Scientist: A glutamate sits near the end of one target helix, its negative charge facing the binder. What protein is this?

Colleague: It is 7,8-dihydroneopterin aldolase from Candidatus Peregrinibacteria, possibly just one domain. Every structure and binding change here is predicted, not measured.

Scientist: The target reads: MSDIICIQGLEVQTRIGVPDEERKATQRVLVTVQMHTDTKQAGESDAIADSIDYDLVAAMIAEEATKERKTLERFAEDIASRILAEFAPTSVSVSIQKFIVPNTQAVSVSIVRP

Our 73-residue starting minibinder reads: SEFEKLIEEHDLSTNRGFSLYNRGFRKLLEKRGISDDDINAILIEISAKFNQKPSLEELKDFLYEIAEEVEKQ

Folding the sequences together gives this model.
């Protein structure tokens, strides 16, 4: 069992979808990331320097959301790759929900990387 | 060089300082026209080294070697 820092339900507006018409405007999606990392040192020091700064992670996700994509899988891969590259967790999970399909509460993709 | 200045600007002994270094390094690599795929591969290698918990000297030596390779291209 490993420690987790979680950003749950980060709302972003992004142009995403396989049909061209779906990408003409931004749509609301919710991004959840779980970053597996040892939090003991930050818990002892009470210093953000010893932790993954989730404000920076959220800002990076918002930056990625400005790009246009067709699939939720592509967006999830881009988020996971940048988190691994820039914040060095042991692993990351990324879940993205969109709300475009009638009569569903959401459609989602969830990945774990590495 | 700008790559060497970046290595010295951040407190690489902390998680947050390392994250800020990697984000800055990404921006420098983007200016050089290096593709996102190649940038991610470089930064993931750097993050793997960091997670091995090297000494500060070992980490800096590794980063200087990478900067030298980038400057040759």
């Amino acid at each position: 069992m490993s420690d987790i820092i979680c950003i749950q339900g980060l709302e972003v507006q992004t142009r995403i979808g396989v049909p061209d018409e779906e990408r003409k405007a931004t749509q609301r999606v919710l991004v959840t990331v779980q970053m597996h990392t040892d939090t003991k040192q930050a818990g002892e020091s009470d210093a953000i320097a010893d932790s993954i700064d989730y404000d920076l992670v959220a800002a990076m996700i918002a930056e990625e959301a400005t790009k246009e994509r067709k699939t939720l899988e592509r967006f999830a891969e881009d988020i996971a790759s940048r988190i691994l590259a820039e914040f060095a967790p042991t692993s990351v999970s990324v879940s993205i929900q969109k709300f475009i399909v009638p009569n569903t509460q959401a459609v989602s993709v969830s990945i774990v990387r590495p | 060089s700008e790559f060497e200045k970046l290595i010295e600007e951040h407190d690489l002994s902390t998680n947050r300082g390392f994250s800020l270094y990697n984000r800055g390094f990404r921006k420098l690599l983007e200016k050089r026209g290096i593709s996102d795929d190649d940038i991610n591969a470089i930064l993931i290698e750097i993050s793997a080294k960091f997670n091995q918990k090297p000494s500060l000297e070992e980490l800096k030596d590794f980063l200087y070697e990478i900067a030298e390779e980038v400057e040759k291209q």

Mutations are always in the binder, and their contact partners are the target's. The first step is N15R with Y21S. N15 hydrogen-bonds to the backbone of target A49 and D50; Y21 has no steady partner. Worth keeping?

Colleague: No, predicted binding declines sharply. No reliable pose emerges, so contacts cannot say why.

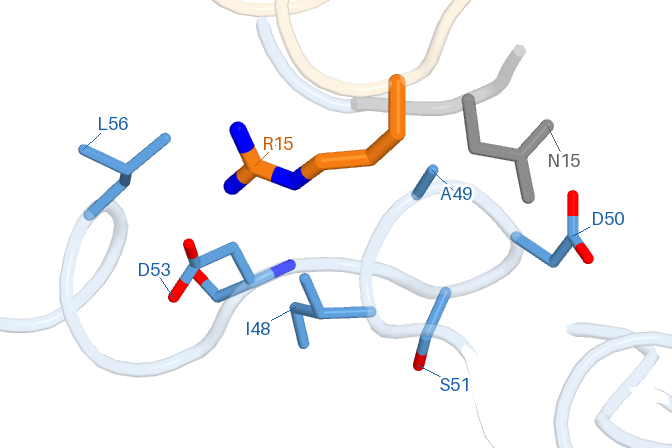
N15R overlaid on the starting pose near target A49 and D50, with the old side chain gray, the new orange and the target blue. The close-ups each come from a single predicted structure, whose polar contacts are dashed; the description keeps to bonds found in a majority of the models.

Scientist: Now N15R with F18L, where F18 grazes A88. Summarise the consequence.

Colleague: Greatly enhanced predicted binding, making this the current lead. R15 keeps the A49 bond, lies against S51 and I52, and bonds to the backbone of F87 and A88. Arginine probably reaches carbonyl oxygens exposed at that helix's end. L18 still only grazes A88, though its share cannot be separated.

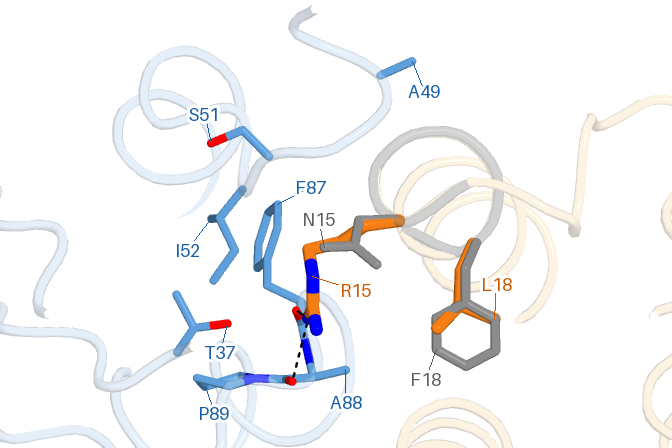
N15R and F18L near target I52, F87 and A88.

Scientist: T14S and R26S. T14 rests on A49; R26 lies against R82 and salt-bridges that glutamate, E86. Claim: binding stays about equal.

Colleague: False; it is predicted to be far weaker. S14 still touches A49, but S26 reaches nothing, so the lost salt bridge is the likelier cause.

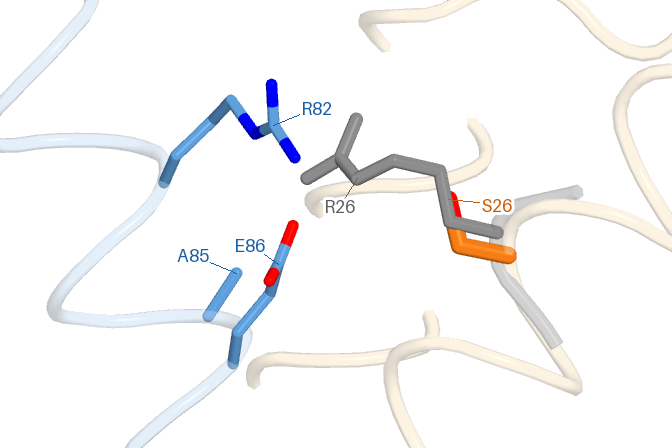
R26S near target R82 and E86.

Scientist: N22Q and S47A. Both old residues bond to the A85 backbone; N22 also touches E86, and S47 touches A88. Is this a better binder?

Colleague: Yes, the prediction is better, and it becomes the current lead. Q22 keeps both contacts, while A47 loses its bond but stays against A88. That hydroxyl seems dispensable, although the contacts don't explain the gain.

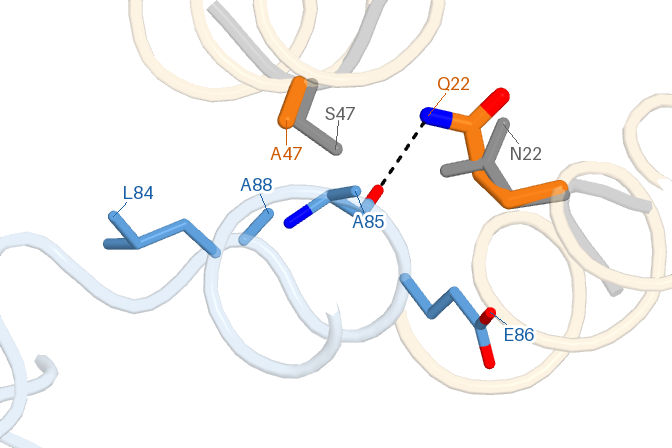
S47A and N22Q near target A85, E86 and A88.

Scientist: R15I and R26Q replace the arginines holding the F87 and A88 backbone and the E86 charge. Is binding lost?

Colleague: Yes, it is expected to fall steeply. I15 still meets S51 and I52, but its side chain cannot hydrogen-bond, and neutral Q26 only brushes R82 and E86. Either loss could matter.

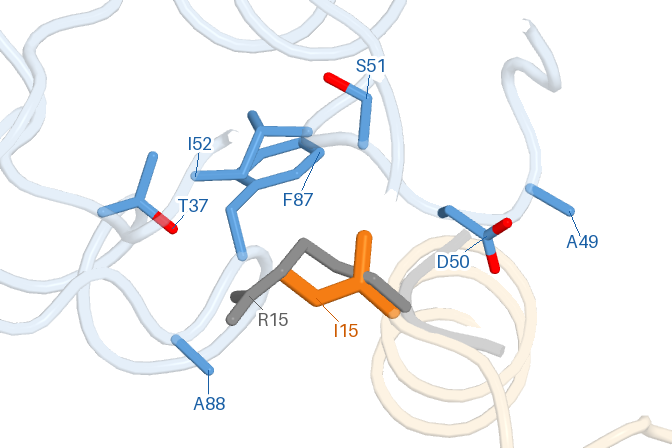
R15I near target I52, F87 and A88.

Scientist: R15Q and R16K. R15 bonds to F87 and A88; R16 lies along I48, A49 and L56 and salt-bridges D53. Would these hurt?

Colleague: Yes, they are predicted to hurt. Q15 bonds to F87 but misses A88. K16 keeps the salt bridge but leaves I48 and L56, suggesting that charge alone does not replace arginine.

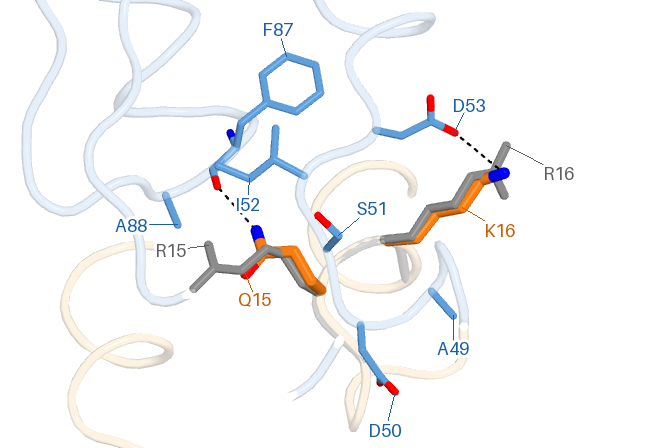
R15Q and R16K near target A49, D53 and F87.

Scientist: S19D, Q22L and L43A. S19 bonds to the E86 backbone, Q22 to the A85 backbone, and L43 rests on A85. Worth adopting?

Colleague: No, computed binding drops heavily. A43 still touches A85, but both hydrogen bonds vanish, as does R16's bridge to D53. Aspartate is probably also repelled by E86.

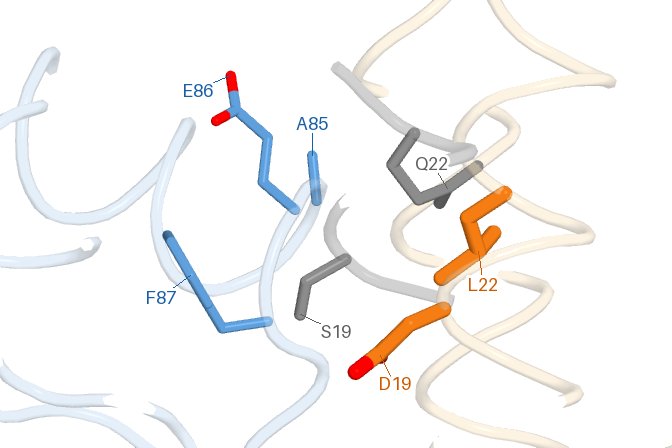
Q22L and S19D near target A85, E86 and F87.

Scientist: R15Y and L43Y, replacing the F87 and A88 bonds and a contact with A85. The consequence, briefly?

Colleague: Greatly reduced predicted binding, with no dependable pose. The rings may be too bulky, but that is a guess.

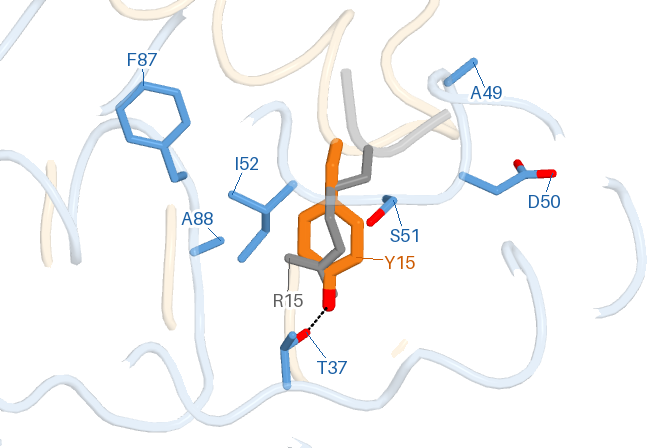
R15Y near target I52, F87 and A88.

Scientist: R15Q and R16K again, replacing the arginines at A88 and D53, plus N51Q. Binder N51 bonds to the A88 backbone. True or false: this equals the current lead.

Colleague: False; the model has it binding worse. Q51 adds a bond to the P89 backbone, which apparently cannot offset the same losses at positions 15 and 16.

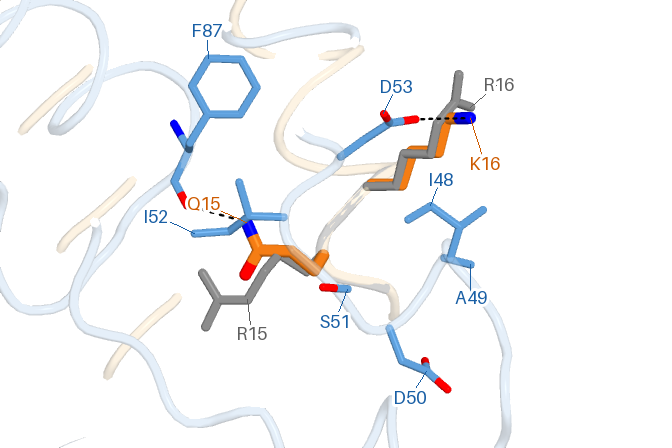
R15Q and R16K near target I48, D53 and F87.

Scientist: I44M and N51D. I44 sits against L84 and A85, and N51 bonds to A88. Does this beat the current lead?

Colleague: No, it is a poorer predicted binder. M44 keeps both contacts, but D51 loses the bond and binder A47 leaves A88. Aspartate probably suits the spot badly, having no side-chain hydrogen to donate to a carbonyl.

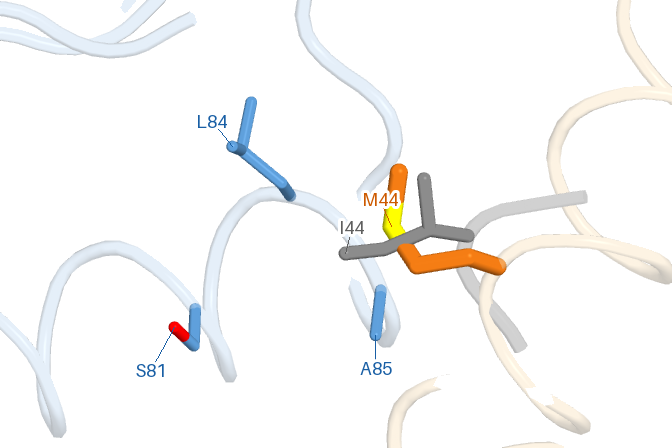
I44M near target S81, L84 and A85.

Scientist: S19T, Y21S and L63V. S19 bonds to the E86 backbone and touches F87; the others have no steady partner. Do we lose binding?

Colleague: No, a gain is predicted, and all three enter the current lead. T19 keeps the bond and rests on both E86 and F87, plausibly helped by its extra methyl. S21 and V63 stay off the target but could act indirectly. Y21S, present in the first step too, is evidently tolerable here.

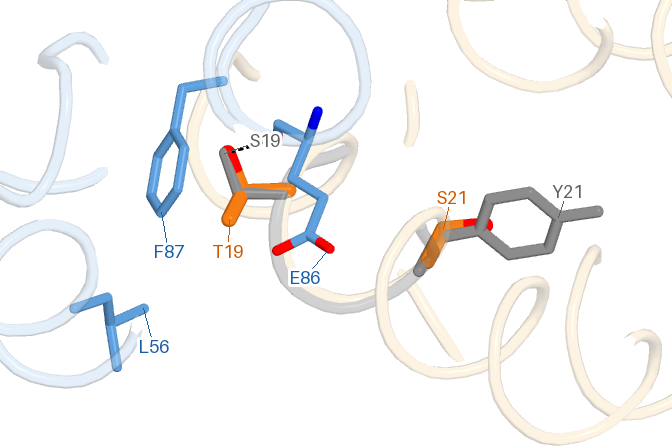
S19T and Y21S, with target L56, E86 and F87.

Scientist: R16I, L18I and A47I. R16 bridges to D53, L18 skims A88, and A47 sits against it. Would they harm binding?

Colleague: Yes, severely, the prediction says, and no convincing pose remains. Isoleucine cannot form the salt bridge and might crowd A88, but the blame cannot be assigned.

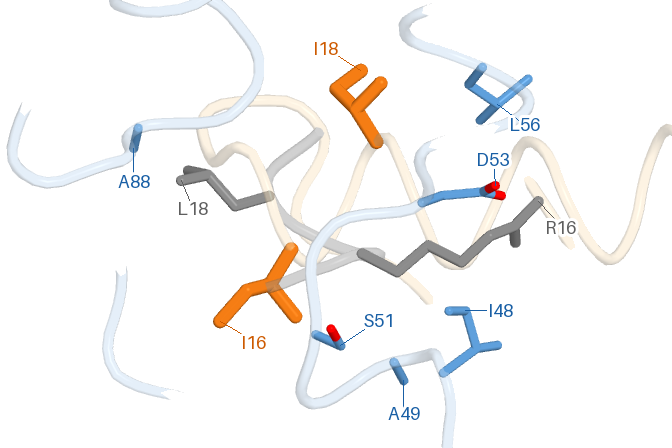
R16I and L18I near target A49, D53 and A88.

Scientist: R15T and T19I. R15 now bonds to target T37 as well as F87 and A88, and T19 bonds to E86. Should we keep them?

Colleague: No, expected binding declines greatly. T15 lies against D50, S51 and I52, and I19 against I52 and F87, but all those bonds disappear. Touching the surface seems a poor substitute for bonding to it.

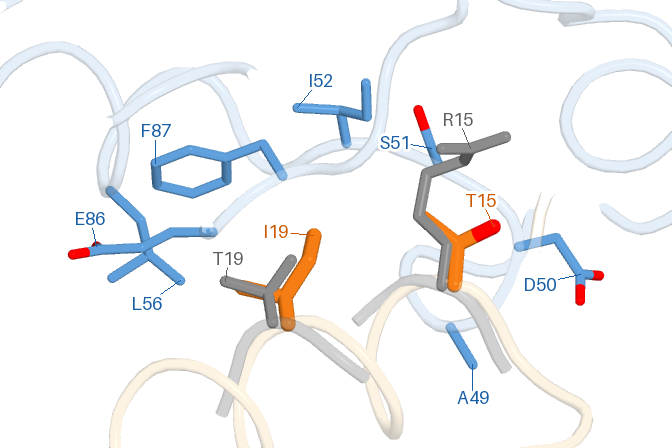
R15T and T19I near target I52, E86 and F87.

Scientist: R15Q and L43A. R15 holds T37, F87 and A88, and L43 covers A85. Sum up the effect.

Colleague: Much weaker predicted binding. Q15 keeps F87 but misses T37 and A88, and binder D36 loses a salt bridge to target K67. A43 still touches A85, presumably covering less of it.

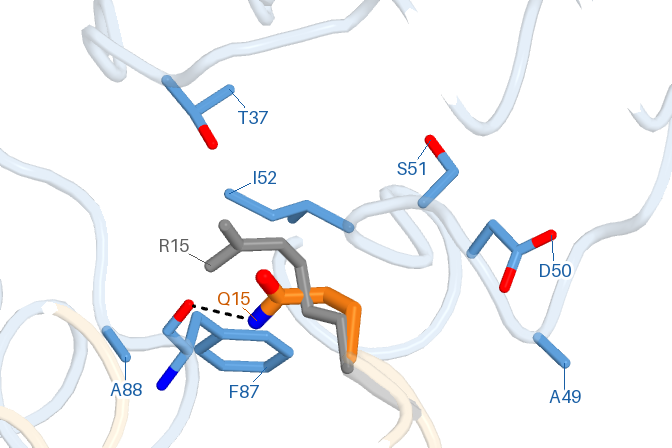
R15Q near target T37, F87 and A88.

Scientist: R23A, F50W and N51D. R23 leans on E86, F50 grazes A88, and N51 bonds to its backbone. Claim: this matches the current lead.

Colleague: False; computed binding is far worse. W50 settles against A88, but A23 touches nothing and D51 trades A88 for a bond to T90. Binder D37 also nears target D78. Those losses and like charges probably outweigh the additions.

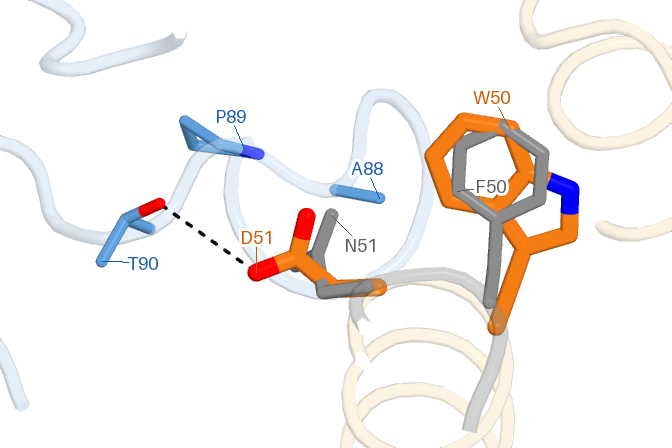
N51D and F50W near target A88, P89 and T90.

Scientist: R15Q, T19Q and R26K. R15 holds T37, F87 and A88; T19 and R26 both hold E86. Is this the stronger binder?

Colleague: No, it is predicted to be much poorer. K26 preserves the salt bridge, but Q15 misses T37 and A88, and Q19 loses the E86 bond. Position 19 seems to need a small hydroxyl side chain.

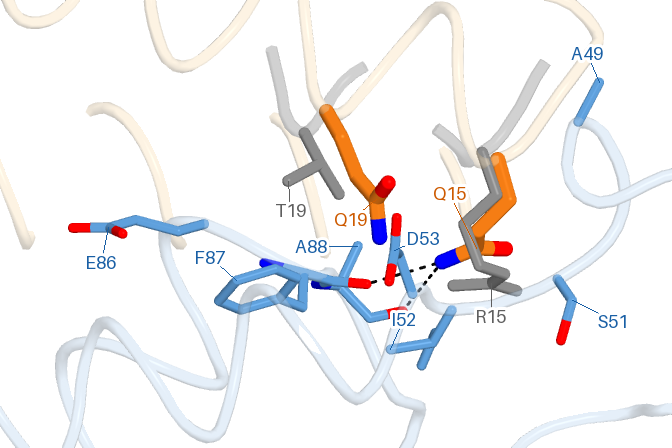
R15Q and T19Q near target E86, F87 and A88.

Scientist: N40I and L43F, where N40 touches S81 and L43 touches A85. Does binding suffer?

Colleague: Yes, a large decline is predicted. Both keep their partners, yet binder R16 loses contact with I48 and its backbone bond to A49. The added bulk may shift the whole binder.

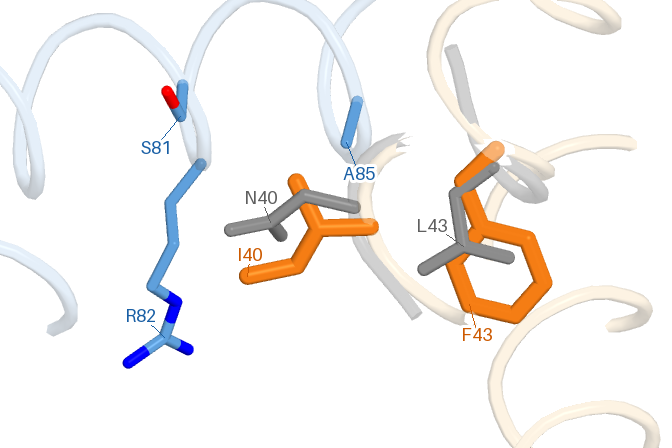
N40I and L43F near target S81, R82 and A85.

Scientist: R23K and I44M. R23 rests on E86, and I44 on L84 and A85. Would these hurt?

Colleague: No, the prediction shows no real effect, so the current lead stays. K23 salt-bridges E86 but nears positive R82, and M44 adds contact with S81. Methionine looks tolerable, which points toward N51D in their earlier pairing.

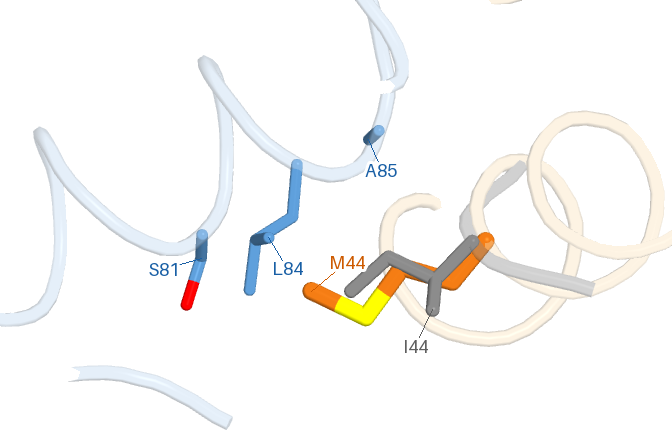
I44M near target S81, L84 and A85.

Scientist: Which design is best overall?

Colleague: The one carrying N15R, F18L, S19T, Y21S, N22Q, S47A and L63V. It has a confidently modelled interface and far better predicted binding than the start.

Its sequence is: SEFEKLIEEHDLSTRRGLTLSQRGFRKLLEKRGISDDDINAILIEIAAKFNQKPSLEELKDFVYEIAEEVEKQ

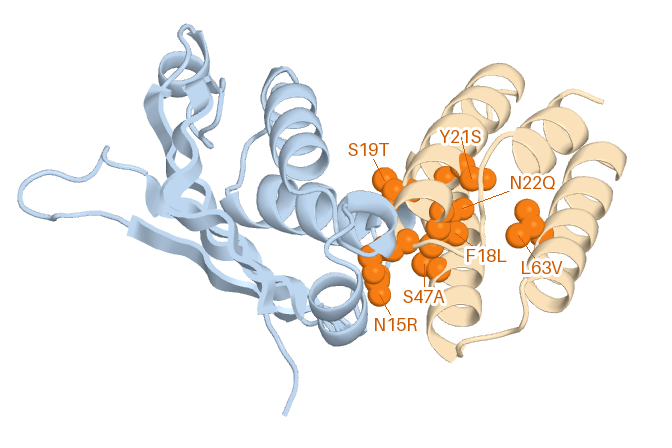
The final complex, with the target pale blue, the binder pale orange and the changed side chains as orange spheres.

Scientist: So what does this target want?

Colleague: The predictions favor hydrogen bonds to the exposed target backbone from A85 to A88. In the binder, that means arginine at 15, threonine or serine at 19, and amides at 22 and 51. They also favor arginines at 16 and 26, paired with target D53 and E86. Leucine at 43, isoleucine or methionine at 44, and alanine at 47 cover the nonpolar patch of target L84, A85 and A88.

They disfavor replacing R15, removing the charge at 26, aspartate at 19 or 51, and either alanine or a ring at 43. Because mutations always came in groups, each single preference remains an inference.